Client: The target is the PpiC domain of foldase protein PrsA 2 from Listeria innocua serovar 6a.

Target sequence: QPDITVSHILVADENKAKEVEQKLKDGAKFADLAKEYSTDTATKENGGQLAPFGSGKMDPAFEKAAYALKNKGDISAPVKTQYGYHIIQMDK

Starting binder: MSEESKLIRKVFDIFLKDPEKIDELAKEFEKLAEENEKAKKVIKILKKIYKEIKKGNFAPFSWELMLAEILEENPEIKKIFEKFAQ

The two are predicted to dock like this:
């Protein structure tokens, strides 16, 4: 599969992930929420954007959710990894 | 999940139990870093991870991705991580 580029917001618990999800639904900008909420210090100041990655490189749950996003701007449901909960956005 | 990502997660578990092990690993790269830019980058990442652990807010998802990519492309760096994790 081709490499994809996504952004993410990482939070420590599910309640925070639901809060972020609700704010996105209410029209908040993903990049603003990444700066405010994300615990991933490597990406929070740059809209949560990750380097492009291909199949087999990431946590399986994260990768599955990322590749399921079809269009630029699509947002995942909360995704659990050992680091907490991720909200993922397709960038293209 | 890649072999490299599994190795990095094991290393992160070691760091959480004893953060001072980060300095031990970073020292293993000092000589290599004199001539290898990727080893220099590893040292910088390790120092940032140390600061995050000391702050009590360690969620290093992006560090895992970055380190796994470096290990995949640099077998000599990967071997040092493997020895450390034994």
């Amino acid at each position: 599969q081709p490499d994809i580029t996504v952004s993410h917001i990482l939070v420590a618990d599910e309640n925070k992930a639901k809060e972020v999800e609700q704010k996105l639904k209410d029209g908040a900008k993903f990049a603003d929420l990444a700066k405010e909420y994300s615990t991933d210090t490597a990406t929070k100041e740059n809209g949560g954007q990750l380097a492009p990655f291909g199949s087999g490189k990431m946590d399986p749950a994260f990768e599955k959710a990322a590749y399921a996003l079809k269009n630029k701007g699509d947002i995942s449901a909360p995704v659990k990894t050992q680091y907490g909960y991720h909200i993922i956005q397709m960038d293209k | 999940m890649s072999e490299e990502s599994k190795l990095i997660r094991k290393v992160f578990d070691i760091f959480l139990k004893d953060p001072e092990k980060i300095d031990e690993l970073a020292k293993e790269f000092e000589k290599l870093a004199e001539e290898n830019e990727k080893a220099k980058k590893v040292i910088k990442i390790l120092k940032k991870i140390y600061k995050e652990i000391k702050k009590g807010n360690f969620a290093p998802f992006s560090w895992e991705l970055m380190l796994a990519e470096i290990l995949e492309e640099n077998p000599e760096i990967k071997k040092i991580f493997e020895k450390f994790a034994q």

Consultant: Every structure and outcome here is a computed prediction, not a laboratory measurement.

Client: What do the binder replacements F61L, S62I and E64I do?

Consultant: F61 nestles among target H8, M58, F62, Y83 and H86, while S62 and E64 hydrogen-bond to target D40 and Y83, respectively. Predicted affinity decreases. No reliable pose emerges, perhaps because an aromatic ring and both polar groups disappear together.

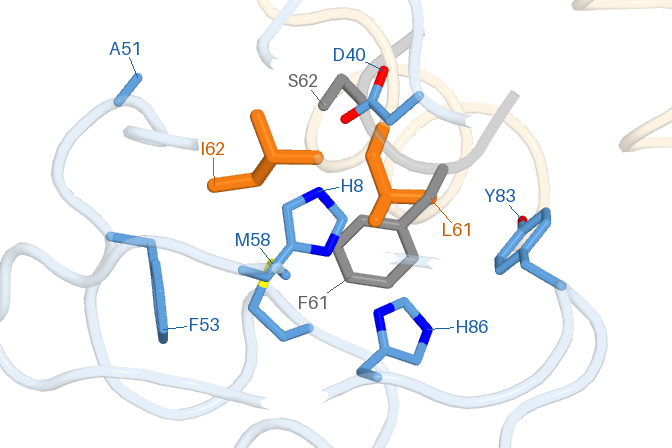
F61L and S62I near target H8, D40 and Y83, with old side chains gray, new ones orange and target residues blue. Only one of the repeated predictions is pictured each time, with dashes for its possible hydrogen bonds; some don't hold up in repeat predictions, and the text doesn't count them.

Client: Back on the starting binder, what about M1W, F61V and W63I?

Consultant: M1 touches target P60, W63 touches target A42, and F61 occupies its largely aromatic pocket. This candidate is expected to reduce affinity. Its placement is uncertain; valine may be too short for the pocket.

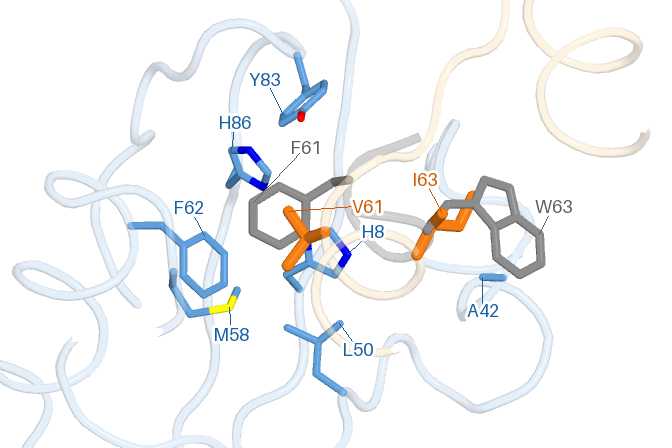
F61V and W63I beside target H8, A42 and F62.

Client: And S2H, E52R and P60K?

Consultant: S2 shares a backbone hydrogen bond with target G56, E52 hydrogen-bonds to target T41, and binder P60 rests against target Y83. Predicted affinity falls, with no dependable pose. Arginine may be a poor substitute for a hydrogen-bond acceptor, though any of the three could be responsible.

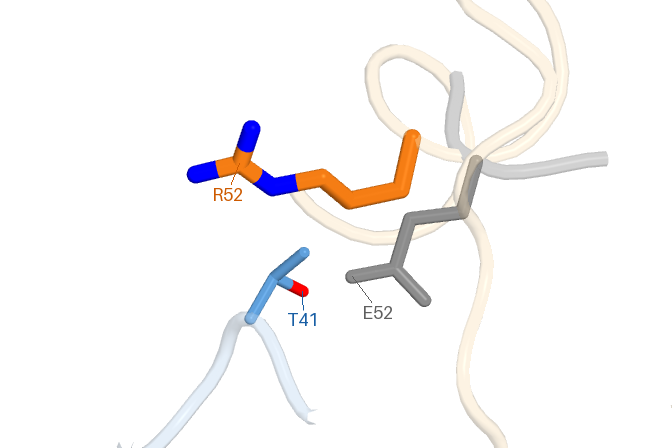
E52R beside target T41.

Client: How do R9P, E52L and F61L fare?

Consultant: R9 forms a salt bridge with target D59 and touches Q82; E52 bonds to target T41, and F61 fills the pocket. Together these are expected to reduce affinity. The pose is unresolved. Proline could disrupt the first helix, and leucine's side chain cannot hydrogen-bond.

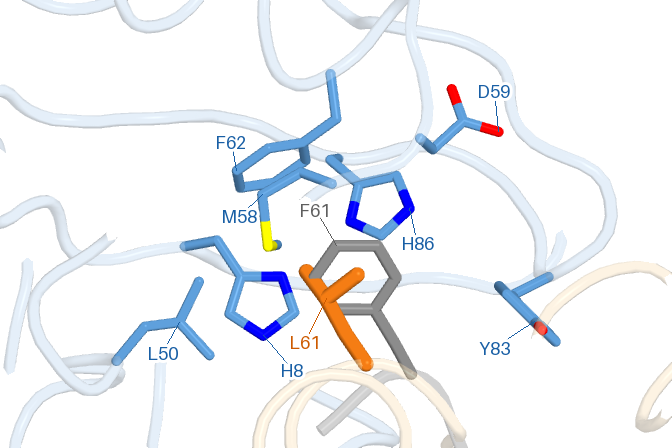
F61L among target H8, M58, F62 and Y83.

Client: What about A59M, S62G and M66Q?

Consultant: Loop residue A59 only grazes target L10, T39, D40 and Y83. In the fourth helix, S62 bonds to target D40 and M66 has no lasting partner. Predicted affinity increases greatly, making this the running best.

M59 now packs against the patch alanine grazed, G62 bonds to target D40 through its backbone, and Q66 brushes target A42. Binder L65 gains target F53, although the S2 and E64 hydrogen bonds and the R9 salt bridge vanish. Better hydrophobic filling plausibly outweighs those losses, but no replacement is isolated.

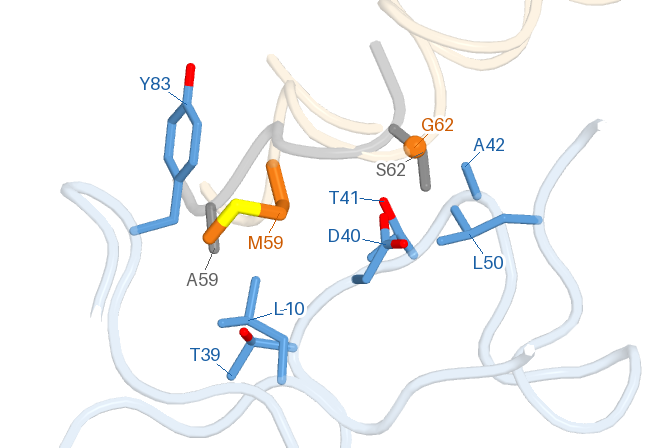
A59M and S62G near target L10, T39, D40 and Y83.

Client: From there, what do M59S, G62S and E72K do?

Consultant: M59 covers that patch, G62 bonds to target D40, and E72 forms a salt bridge with target K57. Predicted affinity drops sharply, leaving no trustworthy pose. Serine probably gives up methionine's packing, and lysine would face another positive charge.

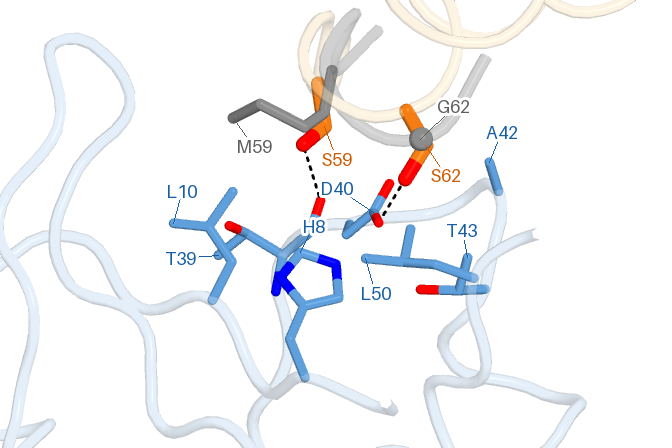
M59S and G62S near target L10, T39 and D40.

Client: And D18N, I22A and E52D?

Consultant: Binder D18 and I22 have no persistent target contact; E52, in the third helix, bonds to target T41. This candidate is expected to enhance affinity and becomes the running best. D52 keeps the bond, W63 now also packs against and hydrogen-bonds to target T41, and Q66 bonds to target A42's backbone. The shorter acid may let these surfaces settle closer, though the other replacements could contribute.

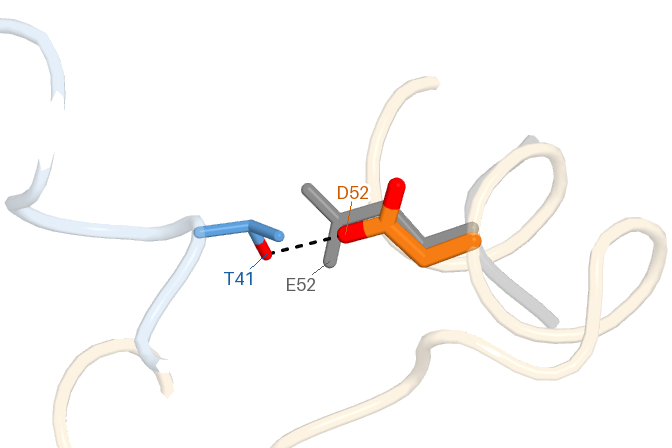
E52D beside target T41.

Client: What happens with F61G, L65F and E72L?

Consultant: F61's pocket now includes target L50. L65 lies against target L50, A51, F53 and M58, and E72 pairs with target K57. A large decrease in affinity is predicted, without a clear pose. Emptying the pocket and removing the charge pair are plausible causes.

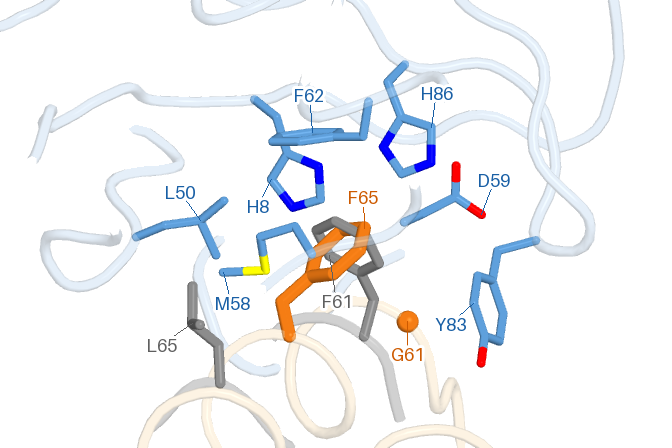
L65F and F61G near target L50, M58 and F62.

Client: How about M59W, F61Q and W63Q?

Consultant: M59 covers the patch around target L10, F61 sits in the pocket, and W63 engages target T41 and A42. These are expected to reduce affinity greatly. The new contacts are uncertain, but polar glutamines seem unlikely to reproduce aromatic packing.

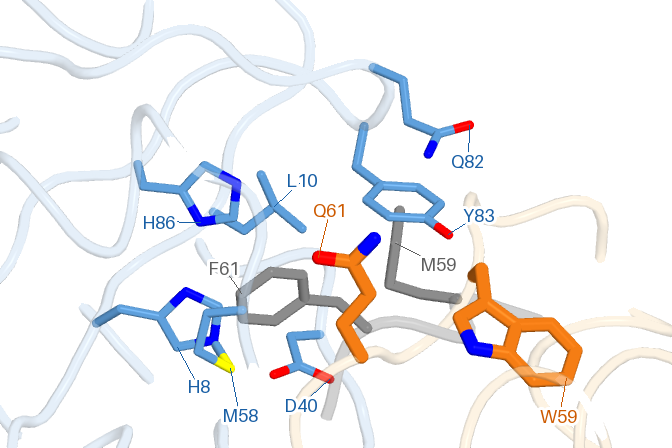
F61Q and M59W, overlaid on the earlier pose, near target H8, L10 and Y83.

Client: And M1H, D52S and F61S?

Consultant: M1 skims target G56, D52 bonds to target T41, and F61 holds the pocket. Predicted affinity decreases steeply, and the binder has no convincing placement. Serine is probably too small and polar to stand in for phenylalanine.

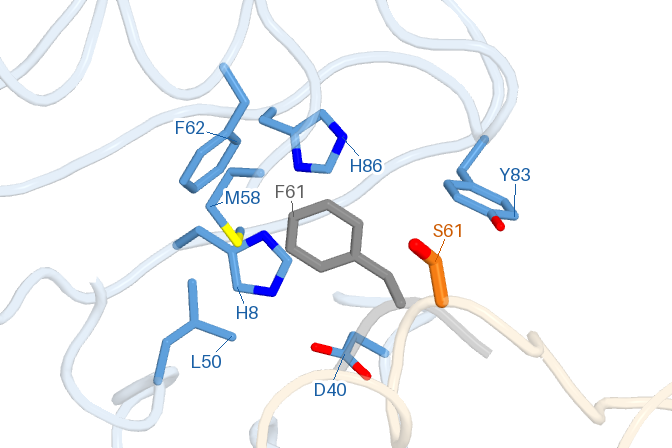
F61S, overlaid on the earlier pose, among target H8, F62 and H86.

Client: What do R9E, D52T and Q66A give?

Consultant: R9 now only brushes target Q82 and Y83, while D52 and Q66 hydrogen-bond to target T41 and A42, respectively. Predicted affinity is much lower. E9 keeps the faint contacts, T52 merely grazes target T41, and A66 loses touch. The missing hydrogen bonds may explain this, possibly alongside the charge reversal.

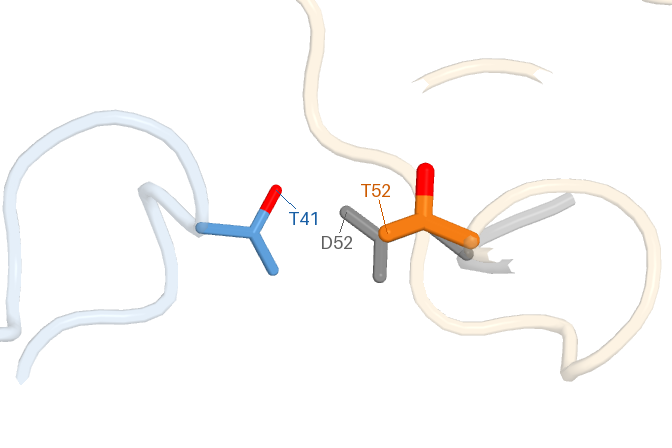
D52T beside target T41.

Client: What about D52E, F61V and E69M?

Consultant: D52 bonds to target T41, F61 fills the pocket, and E69 lightly touches target A51 and P52. The candidate is expected to reduce affinity markedly. No pose is reliable; glutamate made the same bond earlier, so losing the ring is the likelier culprit.

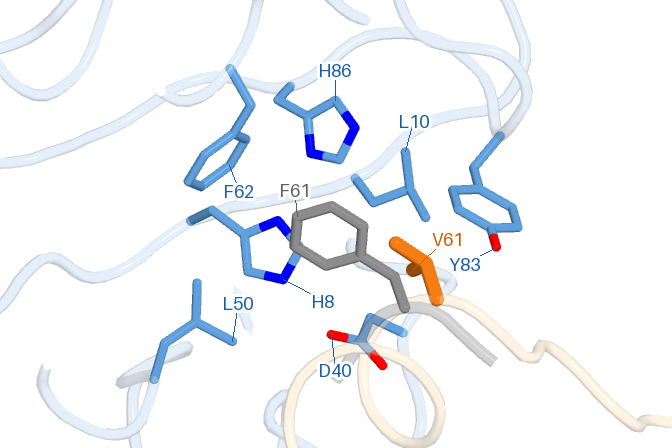
F61V among target H8, L50, F62 and Y83.

Client: And S2E, R9L and L65F?

Consultant: S2 grazes target K57, R9 grazes target Q82 and Y83, and L65 contacts target L50, A51, F53 and M58. Predicted affinity decreases. E2 and L9 remain marginal, while F65 trades target A51 for F62. The bulkier ring may fit less comfortably, but the contacts offer no clear explanation.

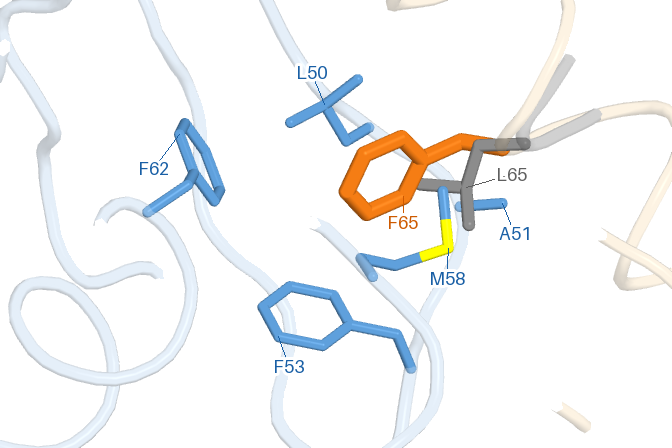
L65F among target L50, A51, F53, M58 and F62.

Client: How do R9Q, M59F and E69I fare?

Consultant: R9 skims target Q82 and Y83, E69 skims target A51 and P52, and M59 presses against target L10, T39, D40 and Y83. Predicted affinity increases, so this becomes the running best. F59 lies against target A12 and T39, while Q9 and I69 stay peripheral. S2 regains its bond to target G56 and packs against K57, E64 bonds again to target Y83, and Q66 loses its bond. A subtle reseating may account for the gain.

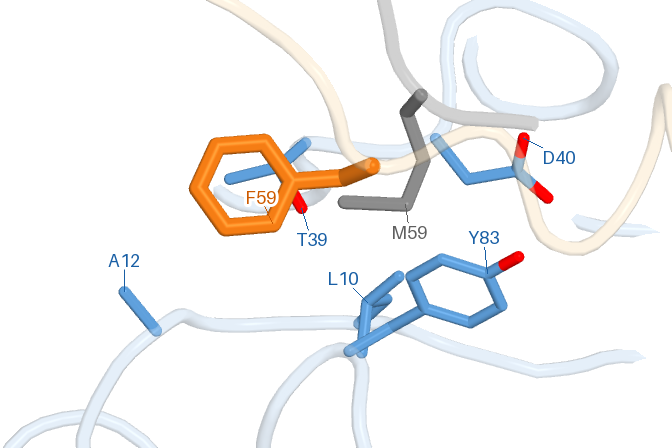
M59F near target L10, A12 and T39.

Client: From that candidate, what about D52S, F59Y and F61I?

Consultant: D52 bonds to target T41, F59 meets target A12 and T39, and F61 occupies the pocket. Expected affinity falls substantially, with the pose in doubt. Isoleucine is hydrophobic, but its branched shape may not replace a flat ring.

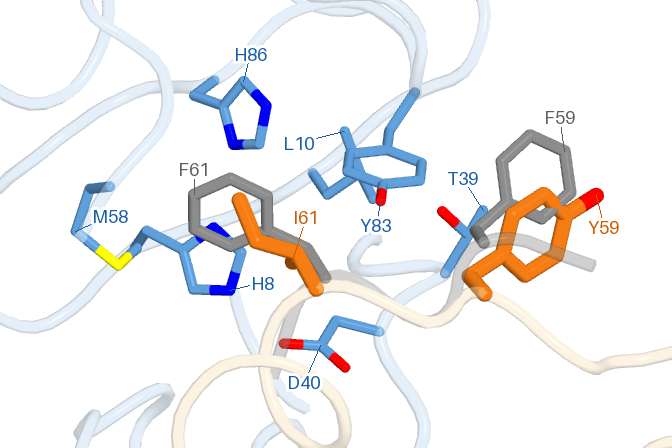
F61I and F59Y near target H8, T39 and Y83.

Client: And F61Y, L65M and Q66A?

Consultant: F61 fills the pocket, L65 covers the neighboring hydrophobic patch, and Q66 brushes target A42. These are expected to reduce affinity greatly. The binder shifts: Y61 hydrogen-bonds to target D59's backbone and keeps target M58 and Y83, but leaves the rest of the pocket. M65 retains only target A51 and F53, F59 trades target T39 for H8, L10 and D40, and S2 loses its hold. The pocket may not accommodate the added hydroxyl.

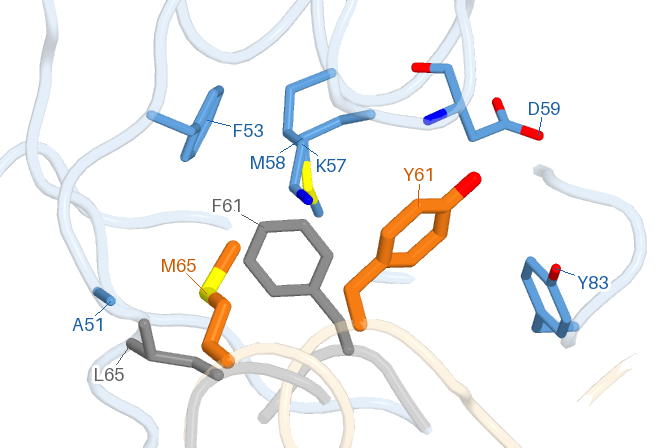
F61Y and L65M near target F53, M58 and D59, with the old binder overlaid on the new pose.

Client: Which candidate is best overall?

Consultant: The one carrying R9Q, D18N, I22A, E52D, A59F, S62G, M66Q and E69I. Its interface is confidently modelled, and its predicted affinity is far above the starting binder's.

Final binder: MSEESKLIQKVFDIFLKNPEKADELAKEFEKLAEENEKAKKVIKILKKIYKDIKKGNFFPFGWELQLAIILEENPEIKKIFEKFAQ

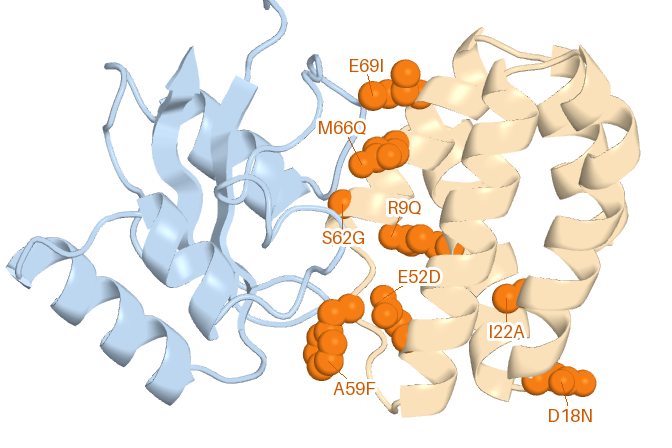
The final complex, with the target pale blue, the binder pale orange and side chains that differ from the start as orange spheres.

Client: What does this target want from a binder?

Consultant: The predictions favor phenylalanine at binder position 61, among target H8, L50, M58, F62, Y83 and H86, with leucine at 65 alongside. They also favor a large hydrophobic residue at 59, methionine or phenylalanine, proline at 60 against target Y83, and glycine at 62 by target D40. Around this core, binder D52 and W63 hydrogen-bond to target T41, E64 to target Y83, and S2's backbone to target G56, while E72 pairs with target K57.

They disfavor replacing F61, even with tyrosine, enlarging L65, putting serine or threonine at 52, and removing the acid at 72. Since replacements always come in groups, each of these preferences is an inference, with F61 the most consistently supported.